User: The target is the 10 kDa chaperonin, or possibly one domain of it: MKAVNHYVVVDKIKEAEKKVGGLLITESTDTENRYLKGKVISVGNLVEGVEVGDVVNYDKHAGHGITHKDKFYFVIRVGDIVLVD

The starting design is an antibody Fv: VH: EVQLQESGPSLVKPSQTLSLTCSVTGDSRTNRRTSWIRKFPGNKLEYMGYIKSLDMTYYHPSLKSRISITRDTSKNQYYLQLNSVTTEDTATYYCARGLLEYWGQGTSVTVSS VL: DIVLTQSPATLSVTPGDSVSLSCRASQSVERFLHWYQQKSHESPRLLIKYSSELESGIPSRFSGSGSGTDFTLSINSVETEDFGMYFCQQDLNNLPTFGGGTKLEIK

Structure prediction before any mutation:
């Protein structure tokens, strides 16, 4: 699977659960955490500054999911990436 | 065909700096990680670090004070420097590219007085 | 750092046997676990990436499985060219690490 143009394929990295005041906070309930972490699987031919193997922080509302050979990935634009770890 | 070749001294004295070069042919992309890995006597591998786009580097914490990885993209060459070597740095040194799908042949380095 | 523990350290088999090699991570690496083979006097060769993806050119008798902390490399019907060292490697974060290796040797 190979991204094109300014697209990036990421495999989402699960965030550890945390507790605040005795409540279990998951990714689905953490409204202050707008960004998710993902491993970069493929980068389009026009992408700069991001490469395969990077851990990136991206907008959790960005892009679309895709299933490829029974594995789920996200396809986002490079502009949806805010930080490279 | 992507090929990597390590070069440098095979014998280095303790306290000196080990300097190695990785020459890459068949792939000139600068947005692809190049890594240095070493294999100790006893068949143990250590991921030493890598350099990526924009000359960003990442190093194993145990080596952080002594290691430097640099590159010259015009020559498609990648460099390892390891300062203040001891006999414990005796190993076969490899460069590798990408997600380690391409490896050099390795170069044996002995640290001995 | 993330420690990978490979077992067994040595596995003695007869060609034609089917075998499984284990890699256990000290914390979840999800599926960011890769397998390498190193034969005597050769450089390491990538076999499996992302836990279960067979690298191009690798025989189909090799397969990988697992996620999180427990991973397995399987060889269906070992051939004589398969003897050597096998390493797992994780790259979940910016500090990739290798396992200690499993030596596959002829019985």
């Amino acid at each position: 699977m190979k991204a094109v143009n300014h697209y990036v394929v990421v495999d989402k990295i699960k965030e550890a659960e945390k507790k605040v005041g005795g409540l279990l906070i998951t990714e689905s309930t953490d409204t202050e955490n707008r960004y998710l972490k993902g491993k970069v699987i493929s980068v389009g031919n026009l992408v700069e500054g991001v490469e395969v193997g990077d851990v990136v922080n991206y907008d959790k509302h960005a892009g679309h999911g895709i299933t490829h050979k029974d594995k789920f990935y996200f396809v986002i634009r490079v502009g949806d990436i805010v930080l490279v770890d | 065909e992507v090929q990597l070749q390590e070069s440098g001294p095979s014998l280095v004295k303790p306290s000196q700096t080990l300097s190695l070069t990785c020459s890459v042919t068949g792939d000139s992309r600068t947005n692809r990680r190049t890594s240095w890995i070493r294999k100790f006597p006893g068949n143990k591998l250590e991921y030493m670090g890598y350099i990526k786009s924009l000359d960003m580097t990442y190093y194993h914490p145990s080596l952080k004070s002594r290691i430097s990885i640099t590159r010259d993209t015009s020559k498609n060459q990648y460099y390892l420097q390891l300062n203040s070597v001891t006999t414990e740095d005796t190993a076969t040194y490899y460069c590798a590219r990408g997600l380690l799908e391409y490896w050099g042949q390795g170069t044996s380095v002995t640290v001995s007085s | 750092d993330i420690v990978l523990t490979q077992s067994p350290a040595t596995l003695s088999v007869t060609p034609g046997d089917s075998v499984s090699l284990s890699c256990r991570a000290s914390q979840s690496v999800e599926r960011f676990l890769h397998w390498y083979q190193q034969k005597s006097h050769e450089s390491p060769r990538l076999l499996i990436k992302y836990s279960s993806e067979l690298e191009s050119g690798i025989p189909s008798r090799f397969s990988g499985s697992g996620s999180g902390t427990d991973f397995t490399l399987s060889i269906n019907s070992v051939e004589t060219e398969d003897f050597g060292m096998y390493f797992c490697q994780q790259d979940l974060n910016n500090l990739p690490t290798f396992g200690g290796g499993t030596k596959l040797e002829i019985k």

How does it sit on the target?

Reply: All structures and binding changes here come from computation, not measurement. Numbering is sequential along each chain. Binder residues carry HC (heavy chain) or LC (light chain), and unmarked residues are the target's.

The HC faces an acidic loop and the neighbouring strand. HC Arg33 and HC Ser53 hydrogen-bond to Glu51, HC Lys52 forms a salt bridge with Asp54, and HC Leu99 rests against Val52. HC Tyr58 and LC Asn94 reach the backbone of Asp85.

The LC covers a lysine-rich surface. LC Phe32 lies across Asp11, Ile13 and Lys39, LC Tyr50 meets Ile41, and LC Arg31 pairs with Asp11.

User: How does the first trial, HC p.Arg32Phe, affect the bound state?

Reply: Its predicted stability is about the same, so the starting design remains the incumbent, the best so far. In this CDR-H1 position, both arginine and phenylalanine only graze Glu51, which suggests the side chain contributes little. HC Asn31 gains hydrogen bonds to the backbone of Gly49 and Val50, without evident benefit.

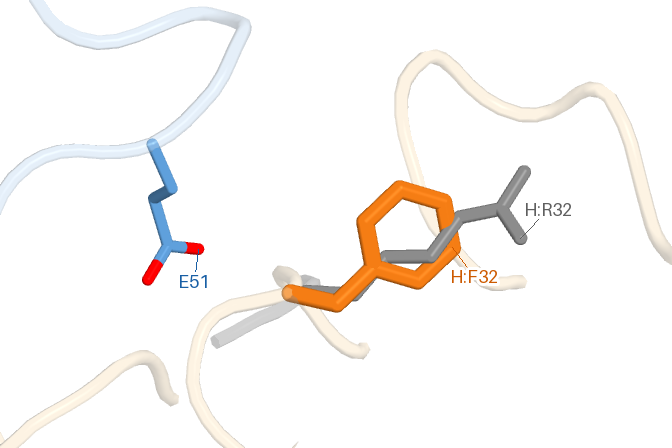
HC p.Arg32Phe beside target Glu51, with the old side chain in gray, the new one in orange and the target in blue. These views use one predicted model apiece and draw its polar contacts as dashes; the text counts only contacts that most of the models share.

User: Would LC p.Ser52Asp bind less well than the incumbent?

Reply: No, it is predicted to bind better and becomes the incumbent. The CDR-L2 serine hydrogen-bonds to Lys71, whereas aspartate forms a salt bridge with it. Giving that lysine an opposite charge probably explains the gain.

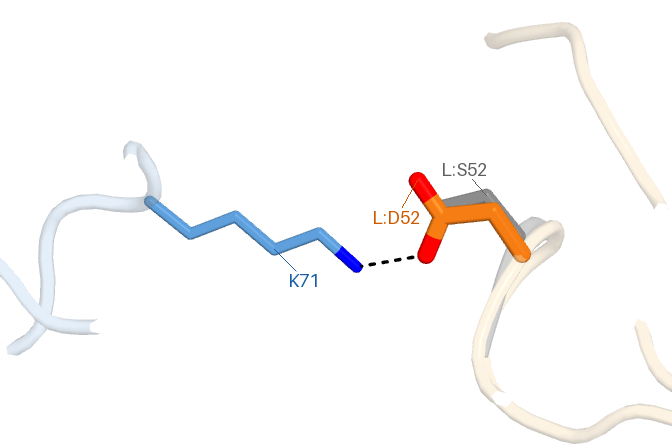
LC p.Ser52Asp with target Lys71.

User: Does binding survive LC p.Glu30Asp with LC p.Asp91Gln intact?

Reply: No, predicted binding weakens, and the pair is dropped. In CDR-L1, LC Glu30 lies against Ile13 and Lys14 and hydrogen-bonds to the Lys14 backbone, while the shorter aspartate hardly reaches either. In CDR-L3, LC Gln91 keeps the main-chain hydrogen bond to Lys39 but removes a negative charge near it.

Elsewhere, HC Arg32 and HC Arg33 gain polar contacts with Glu51 and Asp54, and HC Tyr58 stops resting against Asp85. This trial cannot apportion the loss between the substitutions.

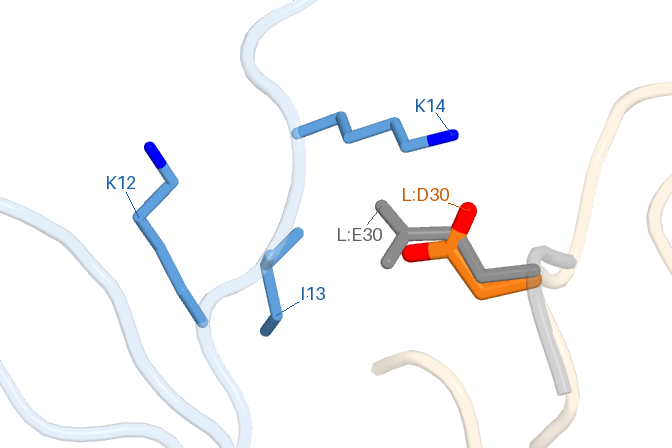
LC p.Glu30Asp with target Lys12, Ile13 and Lys14.

User: Does LC p.Tyr50Ile with LC p.Leu92Arg bind more tightly or more loosely?

Reply: More loosely, by prediction, so the incumbent stays. The CDR-L2 tyrosine sits against Ile41, but isoleucine only brushes Ile41 and Lys71. The CDR-L3 leucine contacts Ile13 and makes a main-chain hydrogen bond to Lys39, and arginine trades both for a bond to the Lys14 backbone. Both substitutions give up nonpolar contact, so either could be costly.

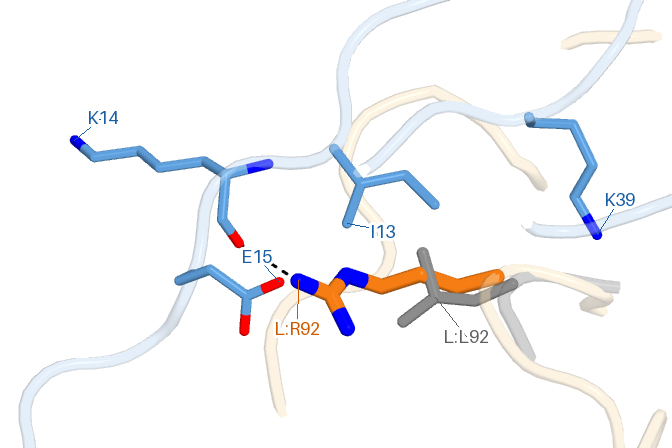
LC p.Leu92Arg with target Ile13, Lys14, Glu15 and Lys39.

User: What's the verdict on LC p.Phe32Met?

Reply: Unfavourable, with weaker predicted binding, so phenylalanine stays. Methionine keeps this CDR-L1 position in contact with Asp11 and Lys39 but loses Ile13. A broad, rigid ring seems to span the patch better than a flexible chain. HC Arg33 also ends up near Lys39, a like charge.

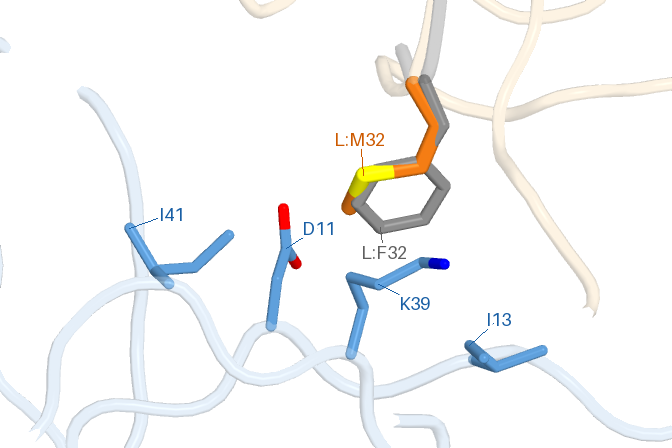
LC p.Phe32Met with target Asp11, Ile13, Lys39 and Ile41.

User: Is LC p.Tyr50Ile on its own a stronger binder than the incumbent?

Reply: No, it is predicted to be weaker and is set aside. Contact with Ile41 is lost, and neither a new main-chain hydrogen bond to Lys71 nor a salt bridge from HC Arg33 to Asp54 compensates. Hydrophobicity alone seems insufficient without the ring's reach. This substitution could account for the earlier pair's loss, leaving the effect of LC Arg92 unresolved.

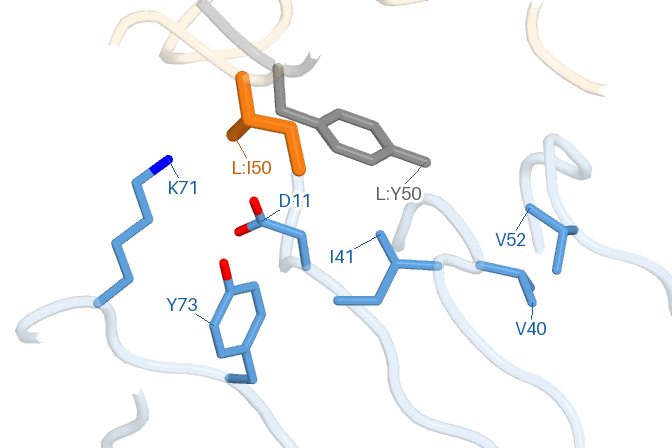
LC p.Tyr50Ile with target Asp11, Val40, Ile41, Val52, Lys71 and Tyr73.

User: What does LC p.Asp91Gln alone do to the bound state?

Reply: It destabilises the modelled complex, so aspartate stays. The main-chain bond to Lys39 persists, but the negative charge near that lysine goes. HC Arg32 and HC Arg33 again gain contacts with Glu51 and Asp54, while HC Arg33 loses Gly53 and HC Tyr58 loses Asp85. The cost may come from the missing charge or this wider rearrangement. LC p.Glu30Asp therefore need not be to blame for the earlier loss.

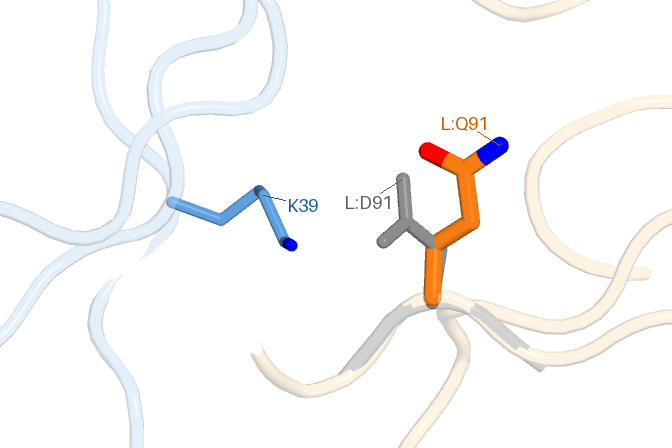
LC p.Asp91Gln with target Lys39.

User: Would HC p.Lys52Arg bind less well than the incumbent?

Reply: No, it is expected to bind better and is carried forward. The CDR-H2 lysine leans on Glu51 and forms a salt bridge with Asp54. Arginine gives up the Glu51 contact but keeps the bridge, lies against Asp54 and adds a hydrogen bond to the Gly49 backbone. Its branched guanidinium group probably helps by serving both partners at once.

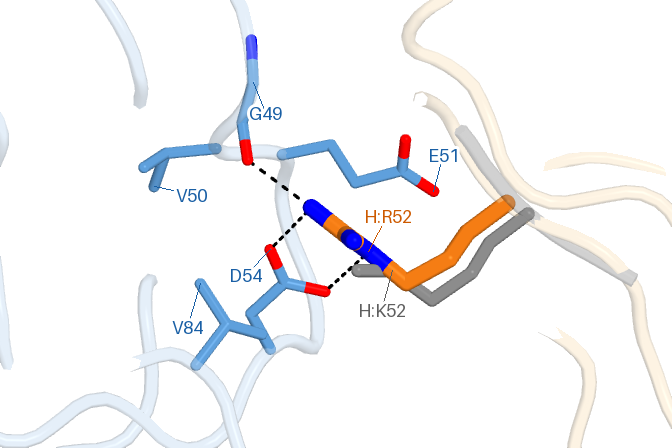
HC p.Lys52Arg with target Gly49, Val50, Glu51, Asp54 and Val84.

User: Does binding survive LC p.Glu30Gln with LC p.Tyr50Trp?

Reply: Yes, predicted binding improves, and both join the incumbent. LC Gln30 loses contact with Ile13 but keeps Lys14 and adds a hydrogen bond to the Lys12 backbone. Unlike glutamate, its amide can donate hydrogen bonds. The larger ring of LC Trp50 covers Lys39 as well as Ile41.

Elsewhere, LC Asp91 gains a salt bridge with Lys39, and LC Asn94 bonds to the Asp85 backbone. HC Asn31 loses a bond to Val47, and LC Glu53 a salt bridge with Lys71. Neither substitution appears alone, so the credit belongs to the pair.

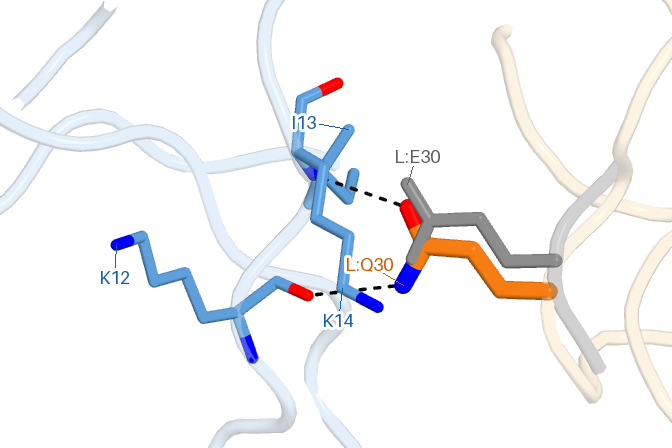
LC p.Glu30Gln with target Lys12, Ile13 and Lys14.

User: Is binding tighter or looser with HC p.Leu99Asn?

Reply: Looser, according to the prediction, so leucine is retained. This CDR-H3 leucine makes a hydrophobic contact with Val52, whereas polar asparagine only skims Val52 and Gly53, a likely reason for the loss. HC Arg33 also switches from Gly53 to Asp54, and HC Tyr58 lets go of Asp85.

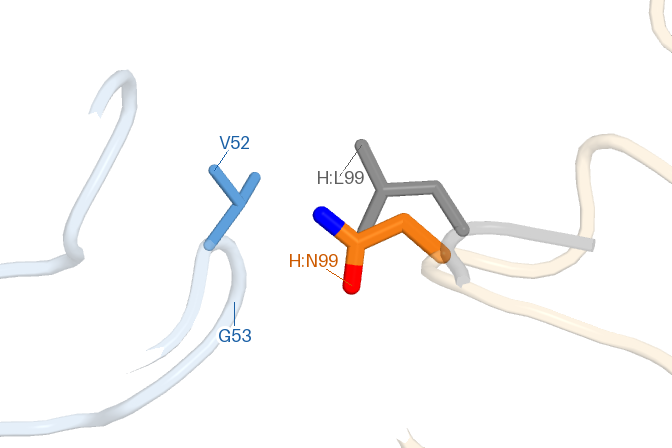
HC p.Leu99Asn with target Val52 and Gly53.

User: What's the verdict on HC p.Arg52Gln?

Reply: Strongly unfavourable: predicted binding is far weaker, and arginine stays. In the incumbent, it bridges to Asp54, bonds to the Gly49 backbone and rests against Val84. Shorter, neutral glutamine makes only glancing contact with Glu51, Asp54 and Val84, and LC Asn94 loses its bond to Asp85. Taken with the lysine result, this suggests that positive charge and reach matter greatly, with arginine's shape adding more.

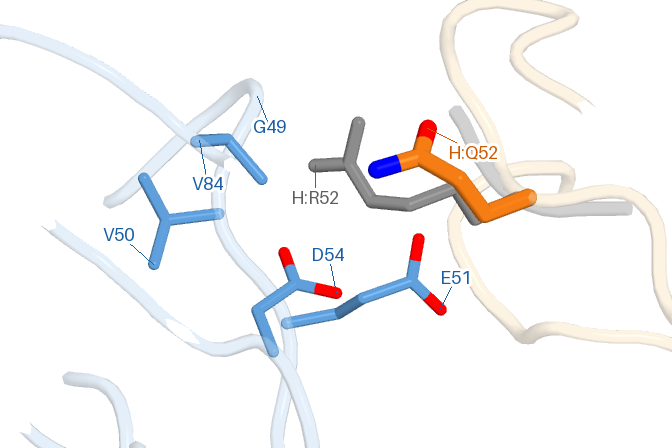
HC p.Arg52Gln with target Gly49, Val50, Glu51, Asp54 and Val84.

User: Is HC p.Tyr58His a stronger binder than the incumbent?

Reply: No, it is predicted to be about equivalent and is not adopted. The CDR-H2 tyrosine lies against Asp85 and bonds to its backbone, while histidine scarcely reaches it. Contacts at the target's last residue may be worth little, so their loss in earlier trials may not explain those results.

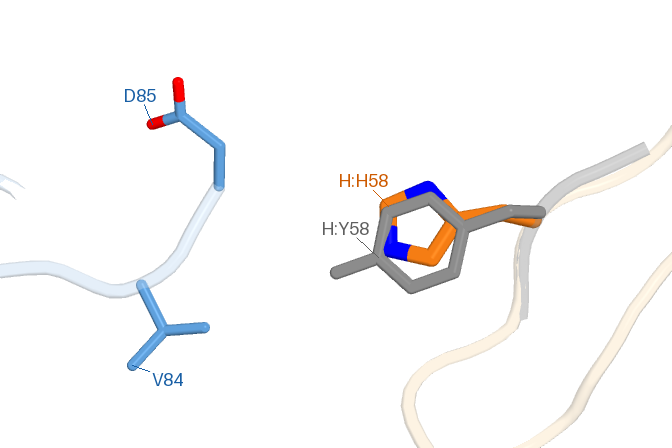
HC p.Tyr58His with target Val84 and Asp85.

User: How does HC p.Asn31Ser affect the bound state?

Reply: Its computed stability is essentially unaltered, so the incumbent stands. The CDR-H1 asparagine touches Glu51, and serine touches both Glu51 and Gly49. HC Arg29 gains a bond to the Val47 backbone while HC Ser53 loses one to Glu51, and these changes may cancel.

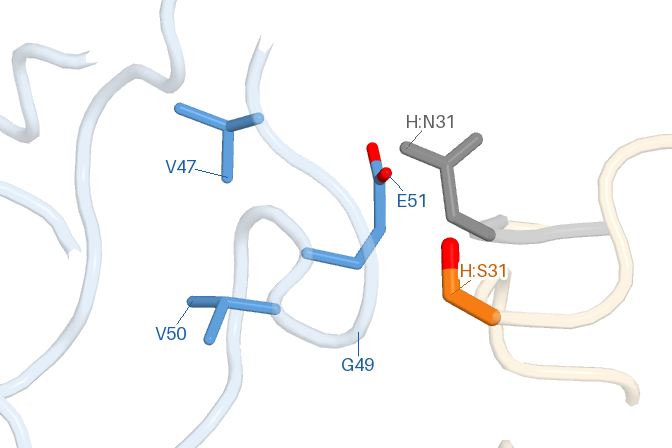
HC p.Asn31Ser with target Val47, Gly49, Val50 and Glu51.

User: Would LC p.Arg31Tyr bind less well than the incumbent?

Reply: Yes, it is predicted to bind less well and is dropped. Tyrosine keeps this CDR-L1 position against Lys71 and removes a like charge beside it, and LC Trp50 gains a main-chain bond to that lysine. However, the salt bridge with Asp11 disappears, which apparently matters more.

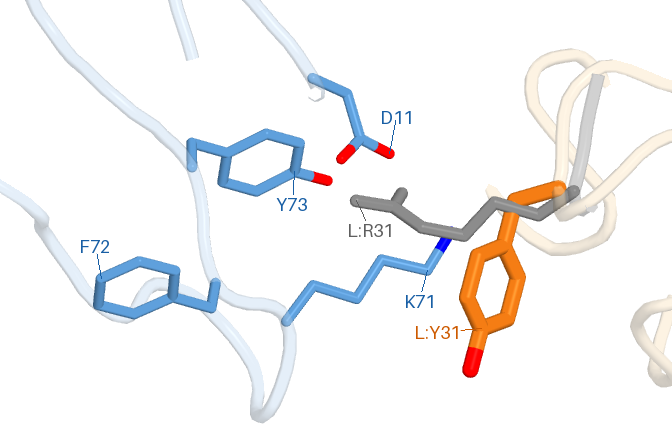
LC p.Arg31Tyr with target Asp11, Lys71, Phe72 and Tyr73.

User: Does binding survive HC p.Arg33Gly intact?

Reply: No, it weakens in the prediction, so arginine stays. Glycine preserves the main-chain bond from CDR-H1 to Glu51 and removes the like charge near Lys39. But the hydrogen bond to the Gly53 backbone goes, as does the contact between LC Trp50 and Lys39. Those losses, perhaps with a more flexible loop, seem to outweigh the relief.

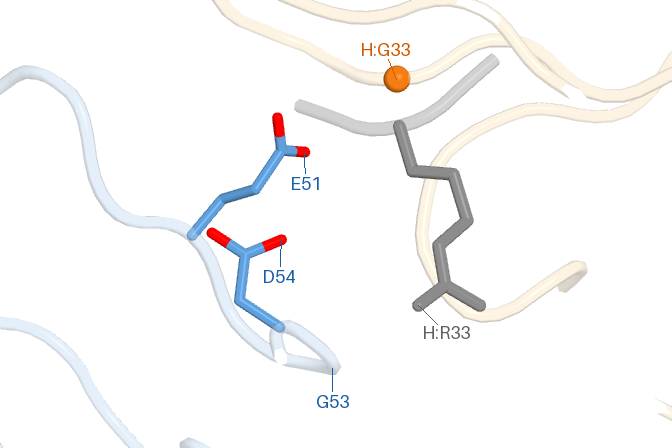
HC p.Arg33Gly with target Glu51, Gly53 and Asp54.

User: Which design is best overall?

Reply: The one carrying HC p.Lys52Arg, LC p.Glu30Gln, LC p.Tyr50Trp and LC p.Ser52Asp. It is predicted to bind far better than the start, with moderate confidence in the modelled interface.

Its sequence is: VH: EVQLQESGPSLVKPSQTLSLTCSVTGDSRTNRRTSWIRKFPGNKLEYMGYIRSLDMTYYHPSLKSRISITRDTSKNQYYLQLNSVTTEDTATYYCARGLLEYWGQGTSVTVSS VL: DIVLTQSPATLSVTPGDSVSLSCRASQSVQRFLHWYQQKSHESPRLLIKWSDELESGIPSRFSGSGSGTDFTLSINSVETEDFGMYFCQQDLNNLPTFGGGTKLEIK

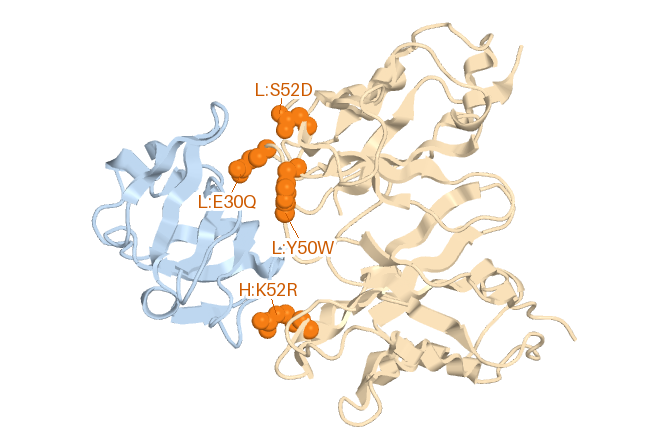
The whole final complex, with the target in pale blue, the binder in pale orange and side chains that differ from the start as orange spheres.

User: What does this target want from a binder?

Reply: The predictions favour matched charges, above all HC Arg52 against Asp54, along with LC Arg31 against Asp11, LC Asp52 against Lys71 and LC Asp91 against Lys39. They also favour HC Arg33 reaching the Gly53 backbone, and nonpolar cover from LC Phe32 over Ile13 and HC Leu99 over Val52. LC Trp50 over Ile41 and Lys39 is favoured as a pair with LC Gln30, which bonds to the backbone of Lys12 and Lys14. HC positions 31, 32 and 58 tolerate the substitutions tried.

The predictions argue against neutralising those charged residues, even to relieve a nearby like charge, against replacing the LC rings with aliphatic chains, and against making HC Leu99 polar. A new contact is no guarantee either: the salt bridge from HC Arg33 to Asp54 recurs in variants predicted to bind more weakly.